# Replacements in a minibinder against a DUF3224 domain-containing protein

The target was a DUF3224 domain-containing protein from Pseudomonadota.

Target sequence: MRMSCASYFLLAALSLPATALAGEQVLEFKLVTKPIDVKVTEVANVEGQTVMSGKMFGVAFFKDGRVAVKDFVNSSDLLKGSGPMFGYSTYTFEDGSSITARYTGAVKDGKAKGEYTILSGTGTYANATGTGGFESVQSGFKGAGLYDGRFIVKTP

Starting binder sequence: FNYDYDLKNEEQREKFKEQLKDYLKKEVGLSEDKIEIIIRIMELAAKDSDVSVEDITTLLIGMAEKRK

Predicted starting complex, target first:
């Protein structure tokens, strides 16, 4: 893959409807997540360094009117609240179709941004590939994170 | 709020759903169209997640309070 699909959309950045290539679908959504079973470990002798790993849960509201749940695991390596993170997410829609993606990204000052690589899918998304991303829209509430998200999905 | 339901059981899930609708309407003050969206999410989470009833509920109620 030469470049992410986001690079194609940067060339058309001022177009309000997202332009999809043949076989591509752009999915935009709002995402709310919370930890379910996470462990935060402070690193001895590195002041302010923490490592976090654990199971997370989320709900997603898609621009096309669909809803999904997000089951995921997250890992982060934060120095004074900033640093890299990665994880694996499965989004499951009401019809049972799913998208599974790996993300990598970073946290800075309590806000996260990441990029998805689609690994697999089921149902409507069988054999899917593609990319995506997410970004914090504001501070969360009661331990929940709030994000804007996007997938650019290719199905055979 | 009562979390003591098995959401895999259809009868218990329906009772829980009515409790959640009532709470969202009366205590949060959400409009009917927003309540309907939240109930769709609850039903999806009950089927396709191993997340506890309390975790599902607290996420949904917190989200509803933010959006009111």
């Amino acid at each position: 893959m030469r470049m992410s699909c986001a690079s194609y959309f940067l060339l058309a950045a001022l177009s309000l409807p997202a332009t999809a290539l043949a076989g591509e679908q752009v999915l935009e959504f709002k995402l709310v997540t919370k930890p379910i079973d996470v462990k935060v470990t402070e690193v001895a002798n590195v002041e302010g360094q923490t490592v976090m790993s654990g199971k997370m849960f989320g709900v997603a509201f898609f621009k096309d009117g669909r809803v999904a749940v997000k089951d995921f695991v997250n890992s982060s390596d934060l120095l004074k609240g900033s640093g890299p993170m990665f994880g694996y997410s499965t989004y499951t829609f009401e019809d049972g179709s799913s998208i599974t993606a790996r993300y990598t990204g970073a946290v800075k000052d309590g806000k996260a941004k990441g990029e998805y690589t689609i690994l697999s899918g089921t149902g409507t998304y069988a054999n899917a590939t593609g990319t995506g991303g997410f970004e914090s829209v504001q501070s969360g509430f009661k331990g929940a994170g709030l994000y804007d998200g996007r997938f650019i999905v290719k199905t055979p | 709020f009562n979390y003591d339901y098995d959401l895999k059981n259809e009868e218990q899930r329906e009772k829980f759903k009515e409790q959640l609708k009532d709470y969202l309407k009366k205590e949060v003050g959400l409009s009917e169209d927003k309540i309907e969206i939240i109930i769709r999410i609850m039903e999806l989470a009950a089927k396709d997640s191993d997340v506890s009833v309390e975790d599902i509920t607290t996420l949904l109620i917190g989200m509803a309070e933010k959006r009111k």

All structures and effects on binding described here came from computation, not experiment.

## D to T at position 50

The binder's loop residue D50, which formed a salt bridge with target K55, was replaced with threonine. Predicted affinity fell sharply, and the starting design remained the baseline. The variant had no reliable binding pose. Aspartate may have mattered for its charge or for shaping the loop.

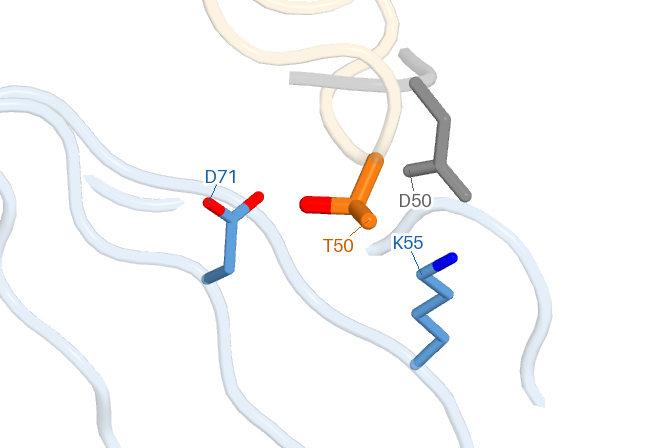
D to T at position 50, overlaid on the baseline pose, with the old side chain gray, the new one orange, and target K55 and D71 blue. Throughout, dashed lines are the polar contacts of just the one model drawn; the discussion ignores those that don't recur across predictions.

## L to Y at position 59

In binder helix 3, tyrosine replaced L59, which lay against target V32, K34, F57 and V59. This was predicted to destabilize the complex severely. No dependable pose emerged, perhaps because the ring was too bulky to fit against the target's strands.

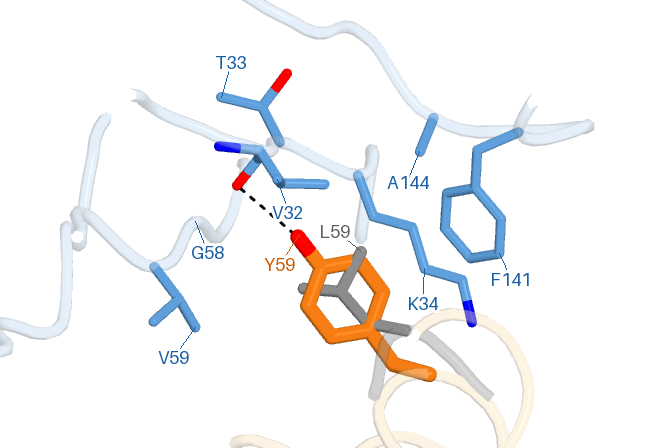
L to Y at position 59, with target V32, K34, V59 and F141.

## D to P at position 55

Binder D55, which paired with target K34 and touched I36, became proline. Predicted affinity was far lower, and the binder could not be placed with confidence. Proline lacks a backbone amide hydrogen and may have disturbed helix 3.

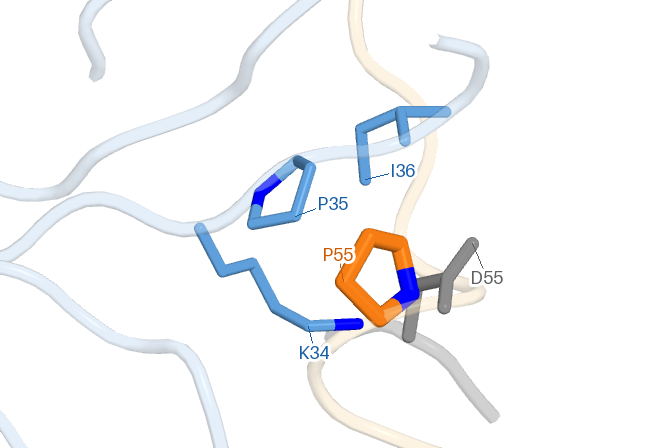
D to P at position 55, overlaid on the baseline pose beside target K34, P35 and I36.

## D to V at position 50

Valine took the place of binder D50, the partner of target K55. Predicted affinity decreased steeply, and the pose was uncertain. Like threonine, valine is uncharged and branches near the backbone, which may have suited this loop poorly.

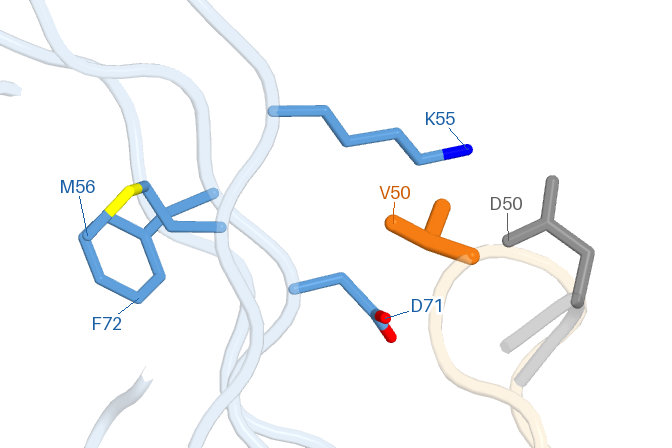
D to V at position 50, overlaid on the baseline pose beside target K55, M56, D71 and F72.

## L to F at position 59

Phenylalanine replaced binder L59 against target V32, K34, F57 and V59. The variant had much lower predicted affinity and no trustworthy pose. Since phenylalanine lacks tyrosine's hydroxyl, ring bulk seemed the likelier problem for both.

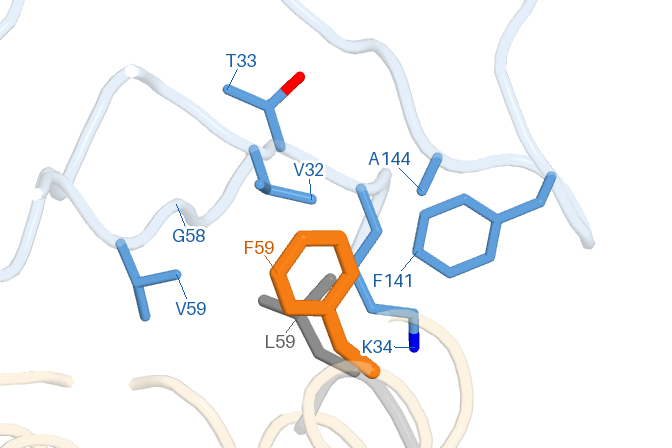
L to F at position 59, overlaid on the baseline pose beside target V32, K34 and V59.

## D to V at position 48

D48 in binder helix 2, which only grazed target D71, became valine. Predicted affinity increased, and this variant became the baseline. V48 rested against target T92. Elsewhere, binder S49 and T58 gained hydrogen bonds to target D71 and K34, respectively, and binder I56 reached target F57. Trading a negative charge near another acid for a small nonpolar group probably let the binder settle more favorably.

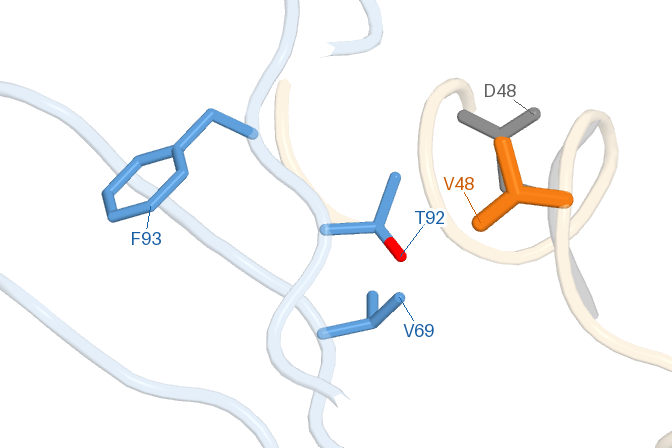
D to V at position 48, with target V69, T92 and F93.

## A to I at position 45

Binder A45, which touched target F57 from helix 2, was enlarged to isoleucine. Predicted affinity decreased, so alanine stayed. I45 kept F57 and added target V69, but binder I37 lost target F61, and binder R40 and I41 lost target V67. The extra bulk may have levered that stretch of helix away.

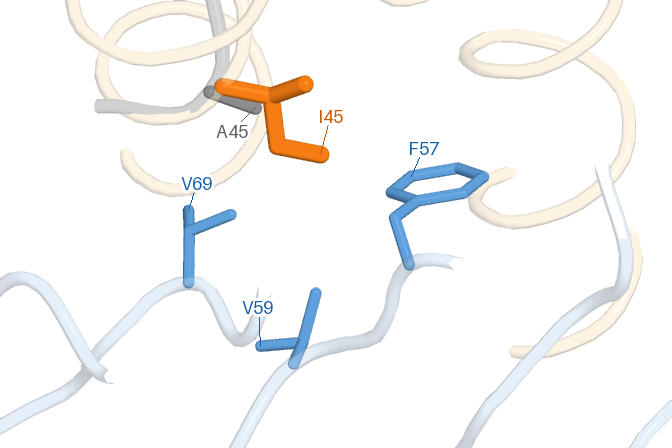
A to I at position 45, with target F57, V59 and V69.

## L to E at position 60

Glutamate replaced L60 in binder helix 3, a residue in only marginal contact with target V59. The replacement was predicted to destabilize the complex greatly and left no reliable pose. So slight a contact did not explain this; leucine may instead have supported the binder's own fold.

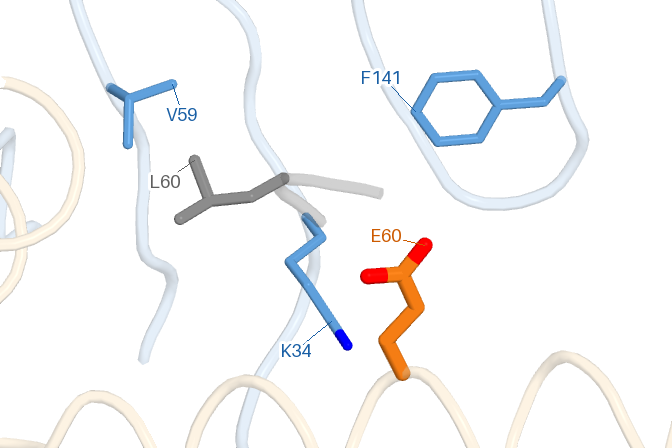
L to E at position 60, overlaid on the baseline pose beside target K34, V59 and F141.

## L to F at position 59, with V48 present

In the baseline carrying V48, binder L59 touched target K34, F57 and V59, and it was again changed to phenylalanine. Predicted affinity was lower, and leucine was retained. The ring added target V32, T33 and G58, but binder I37 lost target F61, and binder R40 lost its hold on target G65 and V67. Binder D50 also came near the like-charged target D71. Accommodating the ring apparently came at the expense of helix 2.

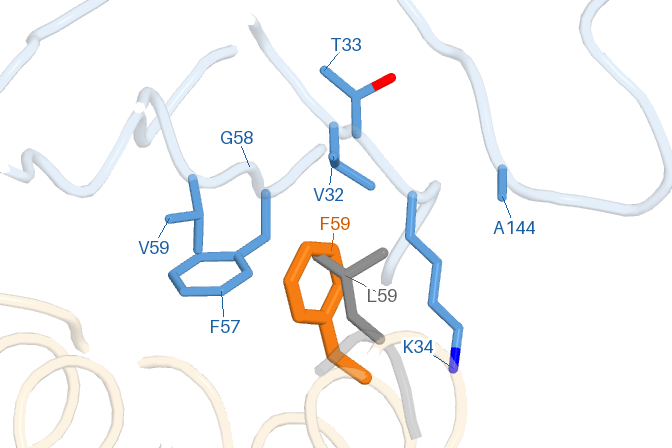
L to F at position 59, with target V32, T33, K34, F57, G58 and V59.

## D to W at position 50

Binder D50, by now only brushing target K55, became tryptophan. A large decrease in predicted affinity followed. W50 lay against target K55, D71 and F72 and hydrogen-bonded to the M56 backbone, while binder L44, T58 and L59 each lost an interaction. With the salt bridge already absent from the baseline, a role for aspartate in loop shape seemed to fit all three replacements best.

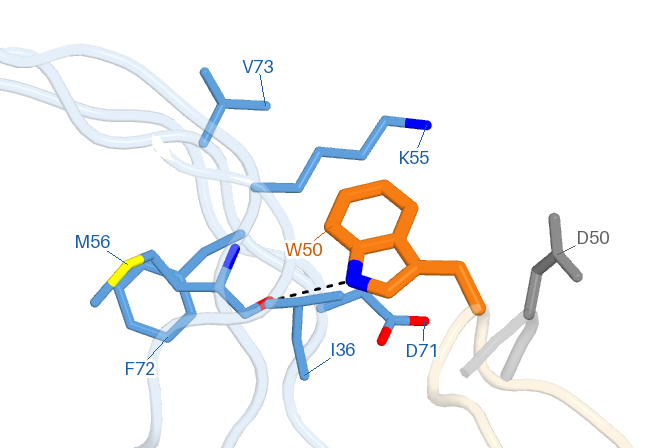
D to W at position 50, with target K55, M56, D71 and F72.

## L to D at position 44

Aspartate replaced L44 of binder helix 2, which nestled among target V67, A68, V69, F93 and E94. Predicted affinity dropped far below the baseline's, and no convincing pose was found. Burying a charge on this largely nonpolar patch, beside the acidic E94, was probably costly.

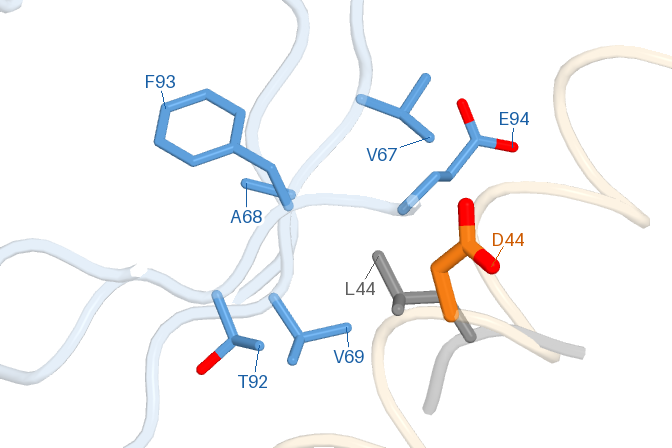
L to D at position 44, overlaid on the baseline pose beside target V67, V69, F93 and E94.

## R to E at position 40

R40 in binder helix 2 formed a salt bridge with target E94, hydrogen-bonded to the G65 backbone and leaned on V67. Replacing it with glutamate was predicted to destabilize the complex strongly. The pose was unreliable, but glutamate would be expected to repel E94 and could not donate the hydrogen bond.

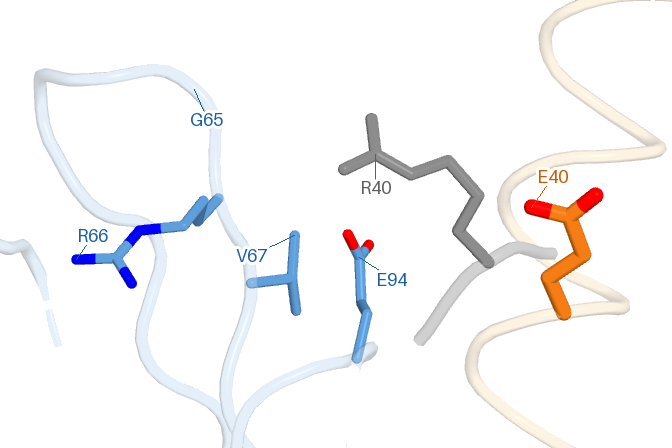
R to E at position 40, with target G65, R66, V67 and E94.

## L to V at position 59

Binder L59, in contact with target K34, F57 and V59, was shortened to valine. Predicted affinity rose, and the replacement joined V48 in the baseline. Valine kept those partners and added target V32 and T33. Binder T58 exchanged its hydrogen bond for packing against target K34, F141 and G143, although binder A45 and K66 lost target F57 and F141, respectively. Unlike the aromatic rings, a compact side chain may have let helix 3 sit closer.

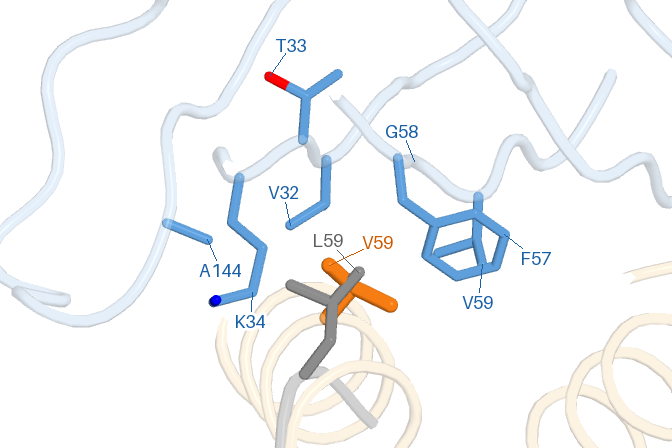
L to V at binder position 59, with target V32, T33, K34, F57 and V59.

## I to V at position 37

I37 in binder helix 2, which touched target F61, was trimmed to valine. Predicted affinity was essentially unchanged, and the baseline kept isoleucine. Valine still reached F61, suggesting that the extra methyl group contributed little.

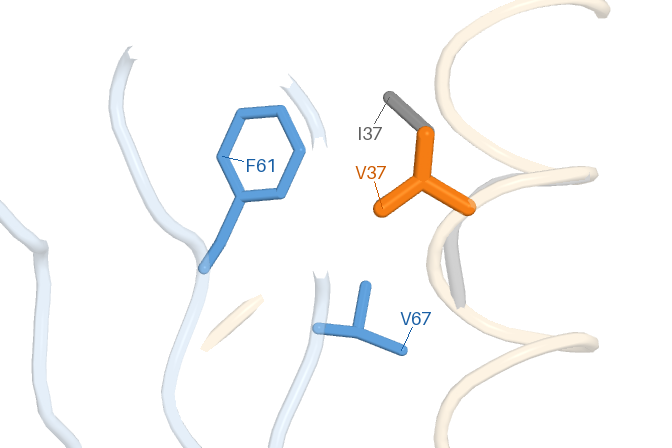
I to V at position 37, with target F61 and V67.

## V to R at position 51

Arginine replaced the binder's loop residue V51, which rested on target I36 and F57. This variant's predicted affinity was much lower. R51 kept both contacts and added a salt bridge to target D71 and a hydrogen bond to the M56 backbone, while binder T58 lost target F141 and G143. The contacts did not readily explain so large a decrease, though removing water from the charged group may have cost more than the new bonds returned.

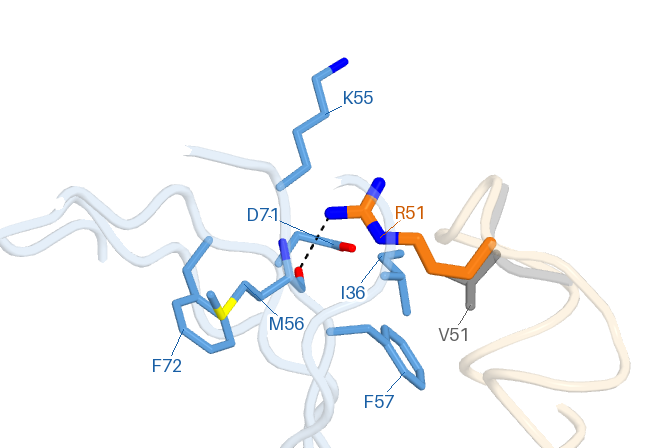
V to R at position 51, with target I36, M56, F57 and D71.

## L to F at position 44

Binder L44, seated on target V67, A68, V69, F93 and E94, became phenylalanine. Predicted affinity held about level, so leucine stayed. F44 retained those partners and added target T92, while binder I56 lost target F57. Taken with the aspartate variant, this suggested that nonpolar character mattered more here than exact size.

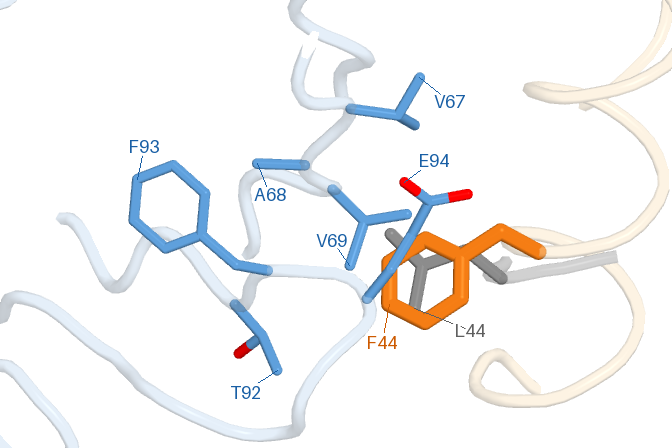
L to F at position 44, with target V67, V69, T92, F93 and E94.

## R to L at position 67

Leucine replaced R67, which touched target F61 from the end of binder helix 3. The replacement was predicted to stabilize the complex and was carried into the baseline. L67 contacted both F61 and target K30, and binder M63 gained target L31, though binder I56 lost target F57. Leucine probably suited the aromatic surface while removing a positive charge near K30.

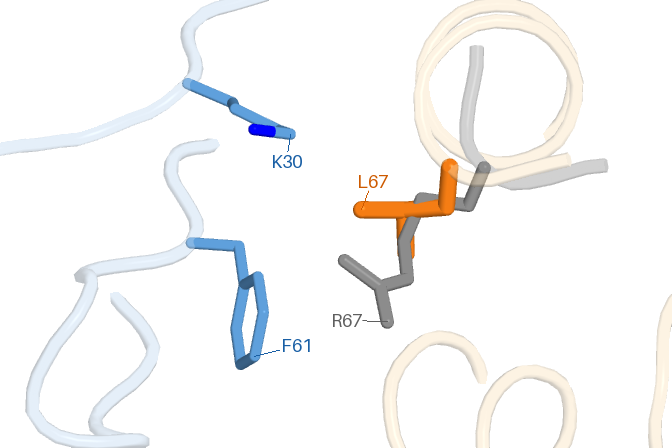
R to L at position 67, with target K30 and F61.

## D to L at position 55

Binder D55, which touched target I36 and formed a salt bridge with K34, became leucine. Predicted affinity stayed about the same, and aspartate was kept. L55 lay against target K34, I36 and F57, while binder V59 lost target K34. Nonpolar packing may have offset the missing salt bridge, which pointed to backbone disruption as proline's likelier problem.

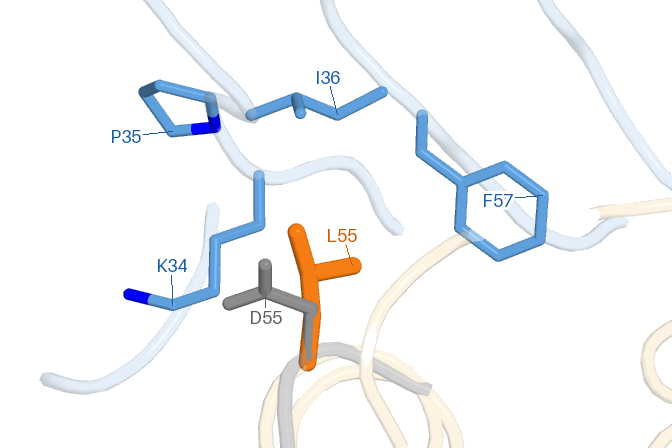
D to L at position 55, with target K34, P35, I36 and F57.

## The resulting design and what the predictions favored

The best design combined D to V at position 48, L to V at position 59 and R to L at position 67. Its predicted affinity was far higher than the starting binder's, and its interface was modelled with confidence.

Final binder sequence: FNYDYDLKNEEQREKFKEQLKDYLKKEVGLSEDKIEIIIRIMELAAKVSDVSVEDITTVLIGMAEKLK

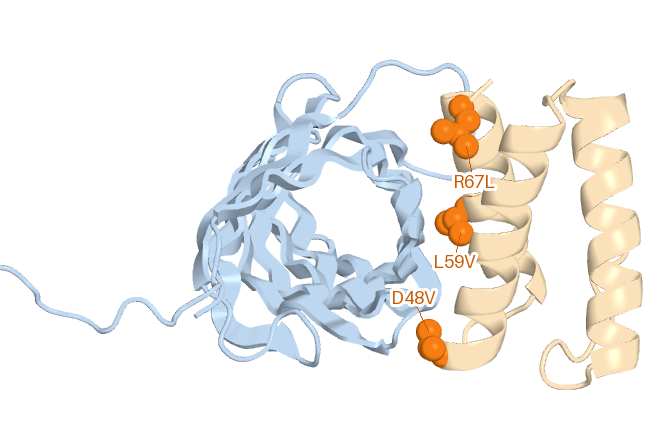
The whole final complex, with the target pale blue, the binder pale orange and the side chains that differ from the start as orange spheres.

The predictions favored two helices laying nonpolar side chains across the target's strands. On binder helix 2, that meant isoleucine or valine at 37 against target F61, and leucine or phenylalanine at 44 against target V67, V69 and F93. Alanine was preferred at 45 and valine at 48, while R40 supplied a positive charge for target E94. The binder's loop did best with D50 and a small, nonpolar V51.

On binder helix 3, the predictions favored compact valine at 59 against target V32, F57 and V59, and leucine at 60 and 67. Position 55 accepted aspartate or leucine. Binder I41, T58, M63 and K66 also lined the modelled interface but were never varied.

The predictions argued against acids at binder positions 40, 44 and 60, proline at 55, arginine at 51, and extra bulk at 45 or 59. Larger side chains often gained local contacts while costing others, so each replacement had to be judged across the whole interface.